# Nanobody substitutions against a cupin-domain protein

The target is an (S)-ureidoglycine aminohydrolase cupin domain-containing protein from Pseudomonadota; cupins share a compact β-barrel fold. The binder is a nanobody (VHH). Both the structures and the verdicts on whether a change helps, hurts or does nothing come from computation, not experiment. Residues are numbered sequentially along each chain, not by an antibody scheme.

Target sequence: MSLTIIDRSMTIARLHPWGSLSKLGAEILEGGDVQAYGDATHGAPADPINAGYFGTSKGTYRLVYPFSEQATILQGEVRITDESTGRSALFRAGDSWFVEKGTSTLWEVLSDSFTKHYLAFS

Starting design: QVQLQESGGGLVQAGGSLRLSCAASGTVFGIYMMGWYRQAPGKERELVAGILRGGIKIYADSVKGRFTISRDNAKNTVYLQMNSLKPEDTAVYYCAVMIEDRRDSRYLDTYWGQGTQVTVSS

Structure prediction before any mutation:
Amino acid sequence: MSLTIIDRSMTIARLHPWGSLSKLGAEILEGGDVQAYGDATHGAPADPINAGYFGTSKGTYRLVYPFSEQATILQGEVRITDESTGRSALFRAGDSWFVEKGTSTLWEVLSDSFTKHYLAFS
Amino acid sequence: QVQLQESGGGLVQAGGSLRLSCAASGTVFGIYMMGWYRQAPGKERELVAGILRGGIKIYADSVKGRFTISRDNAKNTVYLQMNSLKPEDTAVYYCAVMIEDRRDSRYLDTYWGQGTQVTVSS
């Protein structure tokens, strides 16, 4: 199938658990052992272009982006802050961002969890 | 309008200490984060330390264990205690205050101090 439909109602309960977010290079600041969830929609993580669903439980964490990413929030509410510029926004379902590889970000998952669909470029 | 009053910079020998302070006044409702950035010649401005509304503290990796941020909420004043200073800490240090945008609280506006020079001699 050459067309993949992204399910806007996706939740972390429907995604494969990936274990602790800290295994993905994040520094967890609040929320206990914040858990990560995901499933691919295109390609594999090693591919120069890949896409998938991703989400986490509630928490506050910092991440230096290891790839560039365009993403859309499907469910939940997050604040993302670019630590280098101070630029910050609250994102809800349907809101999107683009972030460059190497950007240091501060994340606050304000809802019980969130999900996004992303397109990653390395 | 927001005014920032910075103090505490100067020249110090390696291994020494300095304490920076920054008081915010004016239209200061909705403060999300107060903190410090620095910029060395030829480099991008980087976050050194910040303290979020809920009290969570963040630090650049290069200063963890040496710098301590604190805040006096009653005075809207943030402090940076800088211990065990290194020549690599030489930079202009800028107070930064991130405040919710009055028209759209999804966004933050960042206000910057004029900067104070910190010079660490070997």

## The starting design and how it sits

All three CDRs and part of the framework touch the target. In CDR1, Y32 lies against target R79 and E108 and hydrogen-bonds to E108. In CDR2, I56 sits over target L29, E30 and T60, L52 rests on L106, and I58 on R62, while the backbone of Y59 hydrogen-bonds to R62.

CDR3 covers the neighbouring strand. There, L108 packs against target R79 and S88, Y107 against A89, and M98 against T81 and G86. R106 pairs backbone to backbone with L90, and the backbones of S105 and R106 both hydrogen-bond to R79. From the framework, Y37 and L47 meet target E83, and K64 forms a salt bridge with E27.

## I58Y

This design replaces the CDR2 isoleucine at 58 with tyrosine, and predicted affinity is higher. I58 touches only target R62; Y58 reaches L29, R62 and L106 together. Nearby, L52 shifts its packing from L106 to E108. The likely reason is size: the larger aromatic side chain covers more of this mixed patch of greasy and charged residues. Y58 is carried forward in the best design so far.

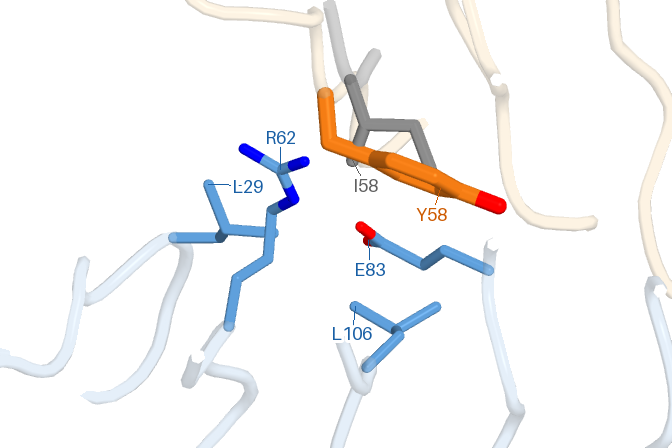
Close-up of I58Y with target residues L29, R62, E83 and L106; the old side chain is gray, the new one orange and the target's residues blue. These views use one predicted model apiece and draw its polar contacts as dashes; the text counts only contacts that most of the models share.

## M33H + I56R

Two substitutions come together here, histidine at 33 in CDR1 and arginine at 56 in CDR2, and the pair is predicted to weaken binding. H33 gains a hydrogen bond to target E108. R56 hydrogen-bonds to the backbone of L29 and still packs there, but it gives up E30 and T60, which I56 had covered. Y32 also loses its packing on R79 and E108. A charged side chain probably suits the spot beside L29 and T60 less well than a greasy one, though the two changes can't be separated. Neither is kept.

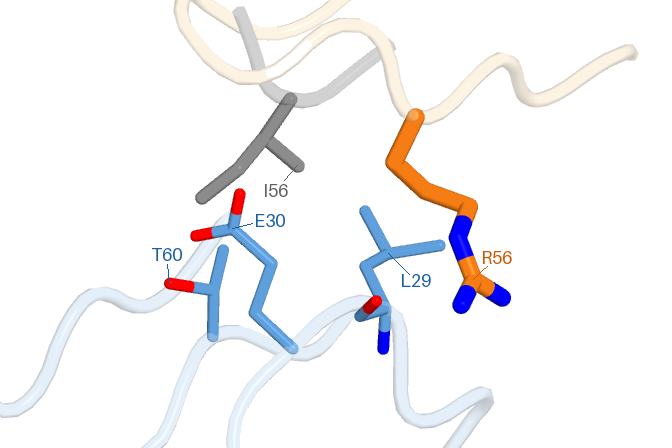
Close-up of I56R with target residues L29, E30 and T60.

## Y32S + M33L + L52Q

This design changes two CDR1 residues and one in CDR2, and its predicted affinity is much lower. Beforehand, Y32 packs against target R79 and E108 and hydrogen-bonds to E108, M33 touches T81, and L52 rests on E108. Afterwards the model gives no reliable placement for any of the three, so the new contacts can't be read. Serine is far smaller than tyrosine and could hardly cover the same ground, but the drop belongs to the trio. The best design so far stays as it was.

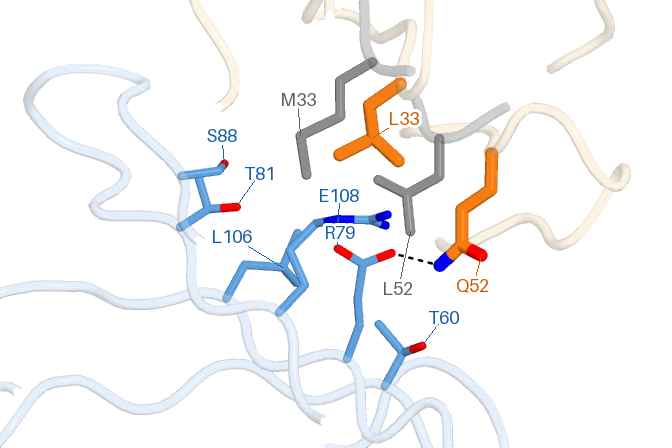
Close-up of M33L and L52Q with target residues T60, R79, T81, S88, L106 and E108.

## Y58I + L108S

Isoleucine returns at 58 and serine replaces the CDR3 leucine at 108; together they are predicted to weaken binding greatly. I58 still touches target L29, R62 and L106. S108 keeps the backbone pairing with S88 and adds a hydrogen bond to it, but no longer packs on R79. Y32 moves its hydrogen bond from E108 to S88, and E100 gains a salt bridge with R79. The new polar contacts evidently don't compensate, perhaps because serine is too small to replace leucine's greasy surface. Both changes are dropped.

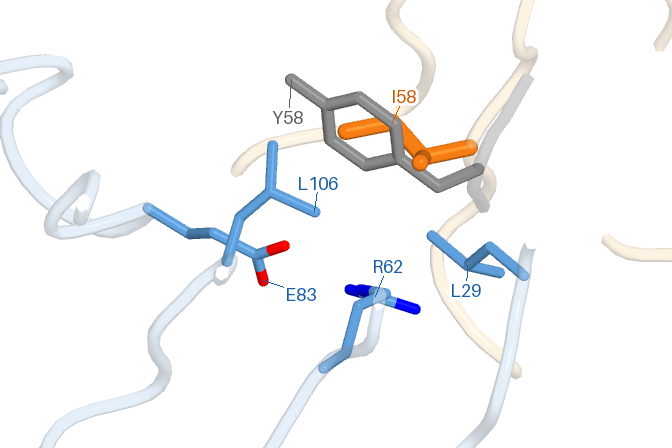
Close-up of Y58I with target residues L29, R62, E83 and L106.

## Y32W + R106M + Y107Q

With tryptophan at 32, methionine at 106 and glutamine at 107, predicted affinity falls steeply. The residues replaced were Y32 on target R79 and E108, R106 paired through its backbone with L90, and Y107 packed on A89. None of the replacements settles into a dependable position. Tryptophan keeps an aromatic ring at 32 but lacks tyrosine's hydroxyl, which may matter beside E108; the other two changes could equally be to blame. Nothing is carried forward.

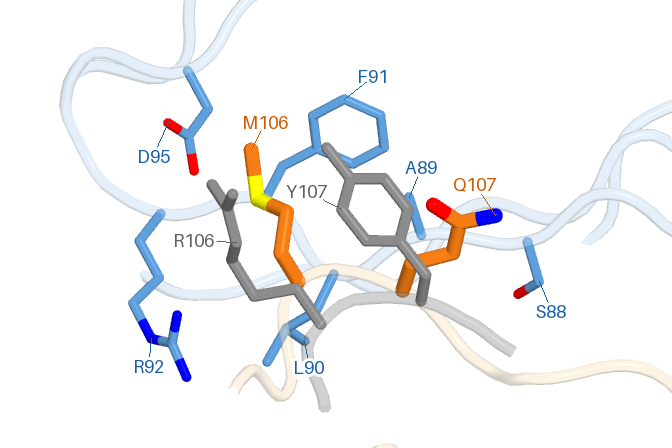
Close-up of R106M and Y107Q with target residues S88, A89, L90, F91, R92 and D95.

## T110P

Proline replaces threonine at 110, late in CDR3, and predicted affinity is essentially unchanged. The T110 side chain hydrogen-bonds to the backbone of target G86; P110 can't do that, and packs on G86 instead. Around it, D109 gains a salt bridge with R87 and L52 packs on L106, while R106 loses its backbone hydrogen bond to R79 and its packing on L90, and L108 no longer packs on S88. These gains and losses seem to offset one another. The best design so far keeps T110.

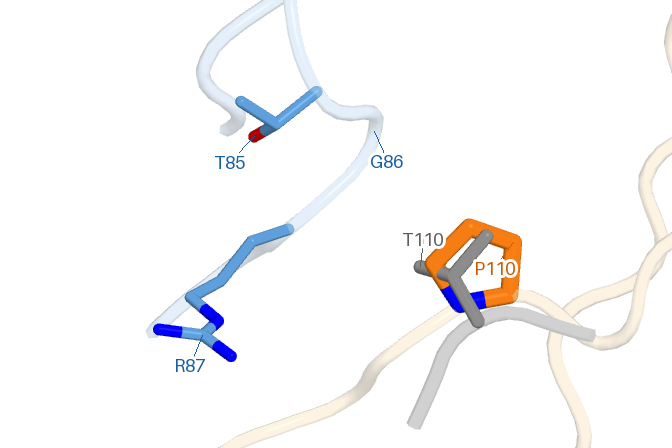
Close-up of T110P with target residues T85, G86 and R87.

## Y32V + T110E

Valine at 32 and glutamate at 110 give a design with much lower predicted affinity. Y32 had been held against target R79 and E108, and T110 had bonded to the backbone of G86. Neither new side chain has a trustworthy modelled position. Valine has neither the ring nor the hydroxyl of tyrosine, a plausible cause of the loss, but glutamate also brings a new charge to 110, and the two effects are not isolated. Both are discarded.

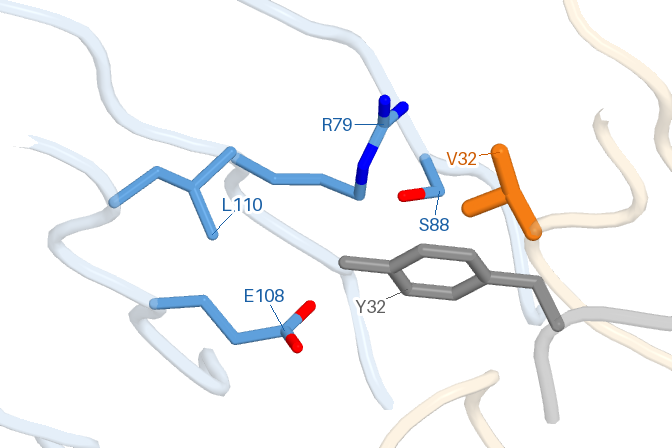
Close-up of Y32V with target residues R79, S88, E108 and L110.

## Y58E

This single substitution puts glutamate where Y58 covers target L29, R62 and L106, and it is predicted to weaken binding severely. The model can't place E58 with any certainty. Its negative charge might have been expected to suit R62, but glutamate has no aromatic ring to lay over L29 and L106, which is probably the greater loss. Because nothing else changes, the drop can be assigned to position 58. Y58 stays.

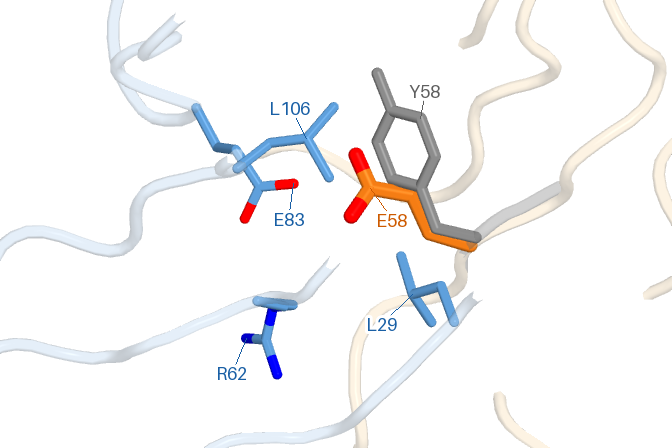
Close-up of Y58E with target residues L29, R62, E83 and L106.

## M33F + I56L + T110P

Phenylalanine at 33, leucine at 56 and proline at 110 are made together, and this design is predicted to strengthen binding. F33 gives up the packing of M33 on target T81 and finds no lasting contact of its own. L56 covers the same L29, E30 and T60 as isoleucine did, and P110 again packs on G86. In the framework, Y37 now packs on E83 and G86, and L47 pairs with E83 through its backbone. T110P alone made no difference, so the gain comes from the combination or from the other two changes; the contacts don't say which. All three are carried forward.

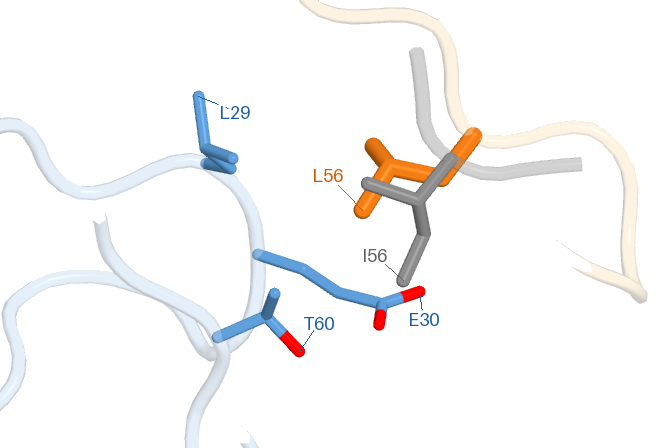
Close-up of I56L with target residues L29, E30 and T60.

## L52R + Y58R

Two arginines enter CDR2, at 52 and 58, and predicted affinity drops sharply. On paper they find partners: R52 forms salt bridges with target E30 and E108, and R58 forms one with E83. But L52 had packed on L106, and Y58 on L29, R62 and L106, and most of that greasy contact is gone. The framework contacts of Y37 with E83 and G86, and the backbone pairing of L47 with E83, disappear too. R58 also sits close to R62, where like charges probably repel. The best design so far is unchanged.

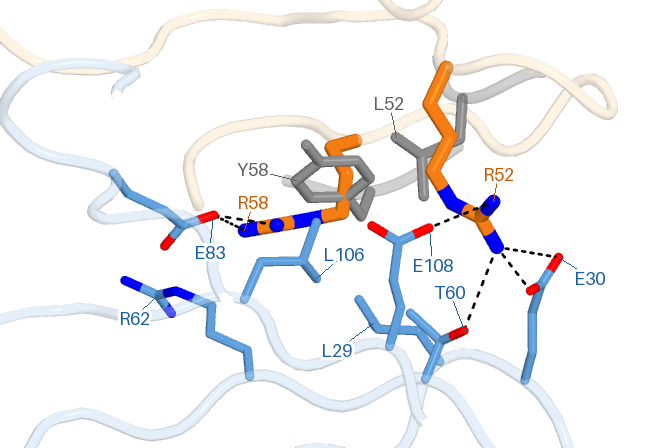
Close-up of L52R and Y58R with target residues L29, E30, T60, R62, E83, L106 and E108.

## E100Q + S105D

In CDR3, glutamine replaces glutamate at 100 and aspartate replaces serine at 105, and predicted affinity is higher. The contacts barely move: Q100 grazes target R79, which E100 did not steadily touch, and D105 keeps the backbone hydrogen bond to R79 that S105 made. A negative charge at 105 could favor the positive R79, but a negative charge is removed at 100, so the contacts leave the gain largely unexplained. Both substitutions are carried forward as a pair.

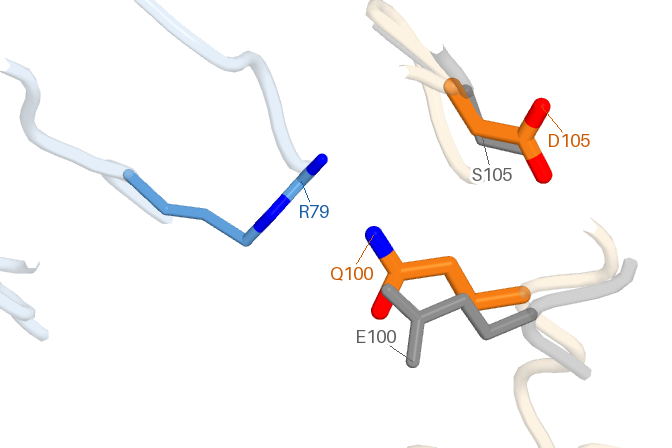
Close-up of E100Q and S105D with target residue R79.

## L56Y + Y107H

Tyrosine at 56 and histidine at 107 make a design that is predicted to bind far more weakly. L56 had packed on target L29 and T60, and Y107 on A89. The model is unsure where either replacement goes. Tyrosine is bulkier than leucine and may not fit between L29 and T60, but histidine at 107 is an equally open suspect. The best design so far keeps L56 and Y107.

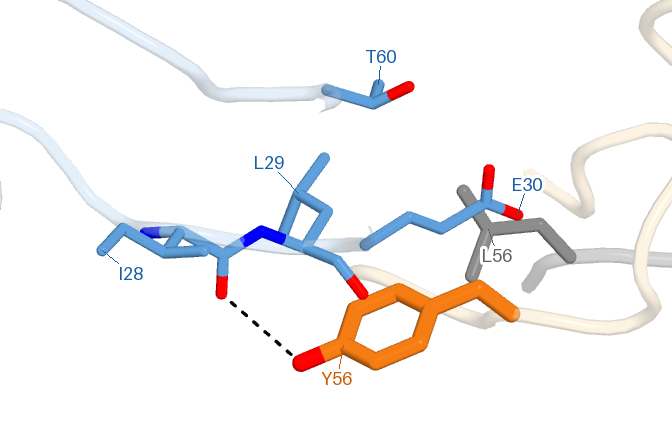
Close-up of L56Y with target residues I28, L29, E30 and T60.

## L56S + Y107F

Here serine goes in at 56 and phenylalanine at 107, and predicted affinity is much lower. S56 hydrogen-bonds to target E30 and to the backbone of L29, but loses leucine's packing on L29 and T60. F107 still packs on A89, as Y107 did. Further off, Y32 loses all its contacts with R79 and E108. Serine is probably too small and polar for the greasy spot at 56; since F107 keeps its contact, suspicion leans toward 56 without settling there. Neither change is kept.

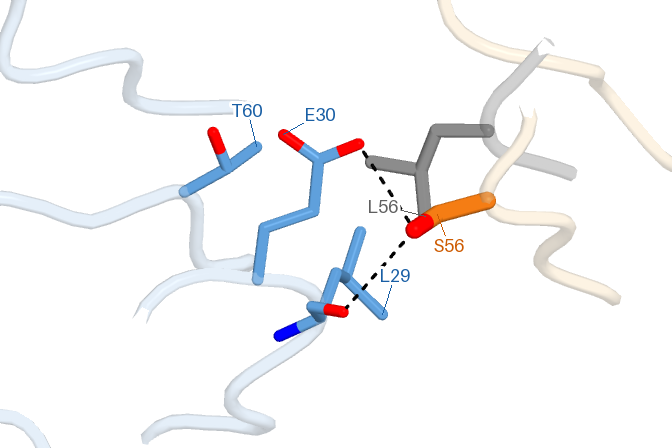
Close-up of L56S with target residues L29, E30 and T60.

## Y58N + Y107S + L108W

Asparagine at 58, serine at 107 and tryptophan at 108 are tried together, and the design is predicted to lose much of its binding. Y58 had covered target L29, R62 and L106, Y107 had packed on A89, and L108 had packed on R79 while pairing with S88 through its backbone. No firm position emerges for the new residues. Asparagine, small and polar, is a poor stand-in for an aromatic ring at 58, though the other two changes may contribute. All three are dropped.

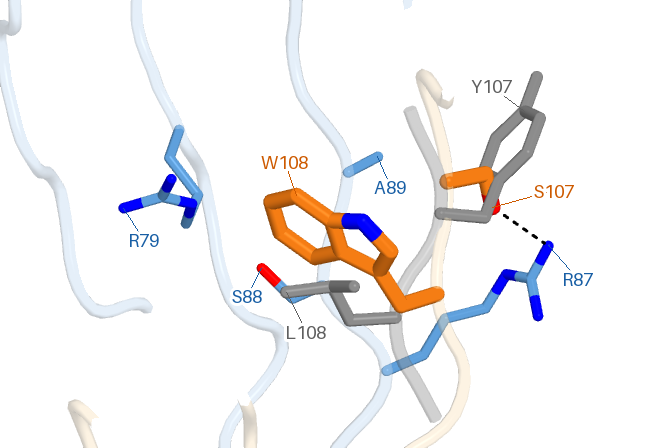
Close-up of Y107S and L108W with target residues R79, R87, S88 and A89.

## Y32N

Asparagine alone replaces Y32, and predicted affinity falls heavily. Tyrosine packs on target R79 and E108 and hydrogen-bonds to E108; asparagine holds on to none of this. The framework contacts of Y37 with E83 and G86 and the backbone pairing of L47 with E83 are lost as well, while L56 gains contact with E30. Asparagine is polar but smaller and without a ring, so it probably can't span the same two residues. As the only change, it ties the loss to position 32, and Y32 stays.

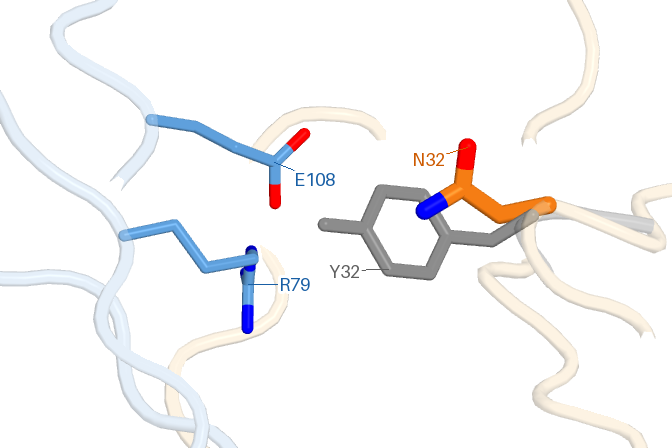
Close-up of Y32N with target residues R79 and E108.

## P110F

Phenylalanine replaces proline at 110, again as a single change, and is predicted to weaken binding greatly. P110 packs on target G86; where F110 would go is unclear from the model. The likeliest reason is bulk, since threonine and proline, both smaller, served equally well here when compared directly. P110 remains in the best design so far.

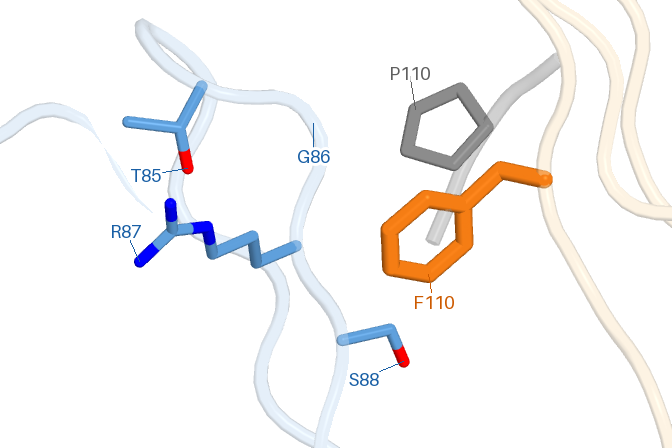
Close-up of P110F, laid onto the earlier design's pose, with target residues T85, G86, R87 and S88.

## Y32K + L108F

Lysine at 32 and phenylalanine at 108 are introduced together, and predicted affinity is far lower. They replace the tyrosine on target R79 and E108 and the leucine that packs on R79. Neither newcomer is placed reliably. Lysine could in principle attract E108, but it also brings a positive charge toward R79, which probably counts against it. The share due to L108F is unknown. Neither is carried forward.

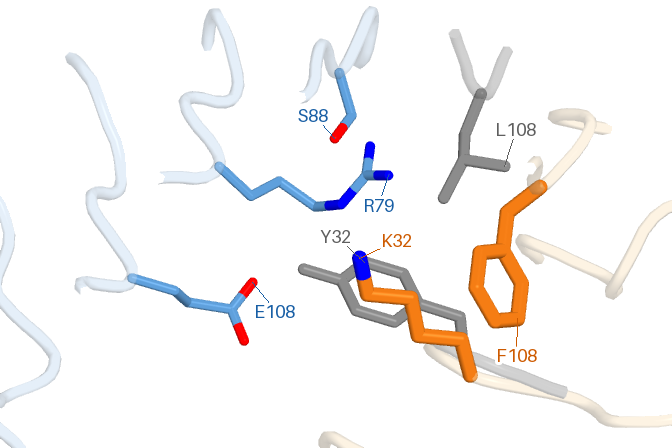
Close-up of Y32K and L108F, laid onto the earlier design's pose, with target residues R79, S88 and E108.

## The final design

The best design overall is the one reached with E100Q + S105D. It carries I58Y, M33F, I56L, T110P, E100Q and S105D, and its predicted affinity is much higher than that of the starting design.

Final design: QVQLQESGGGLVQAGGSLRLSCAASGTVFGIYFMGWYRQAPGKERELVAGILRGGLKYYADSVKGRFTISRDNAKNTVYLQMNSLKPEDTAVYYCAVMIQDRRDDRYLDPYWGQGTQVTVSS

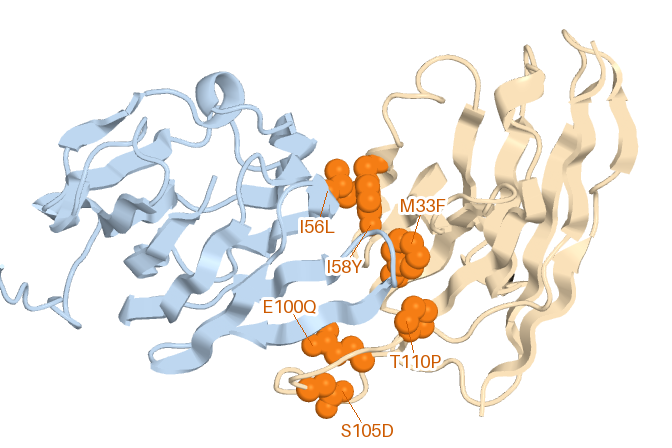
The whole final complex, with the target in pale blue, the binder in pale orange and the side chains that differ from the start as orange spheres.

## What this target wants from a binder

The predictions favor a tyrosine at 32, between target R79 and E108. Asparagine alone costs a great deal there, and every design with serine, tryptophan, valine or lysine also does badly, though always alongside other changes. A ring and a hydroxyl together seem to be what the site rewards.

Position 58 also favors tyrosine, which spans L29, R62 and L106. Isoleucine is the weaker choice and glutamate, tested alone, much worse; arginine and asparagine appear only in poor combinations.

At 56, over L29 and T60, a mid-sized greasy side chain looks best. Isoleucine and leucine both serve, while arginine, serine and tyrosine all sit in weaker designs, each with a partner change that shares the doubt. Leucine at 52 and 108 is likewise the safer choice, since no design that replaces either one improves, but neither position is tested alone.

Position 110, against G86, wants something compact: threonine and proline are equivalent in the direct comparison, and phenylalanine is strongly disfavored. Tyrosine at 107 is best left in place for now, although its own importance is unproven. Aspartate at 105 with glutamine at 100 is favored as a pair, for reasons the contacts don't show.

The broader caution concerns polar trades. Arginines at 52 and 58 gain salt bridges, and serines at 56 and 108 gain hydrogen bonds, yet those designs are all predicted to bind much more weakly. On this surface, new polar contacts don't appear to repay lost packing, and extra positive charge near R62 or R79 is best avoided.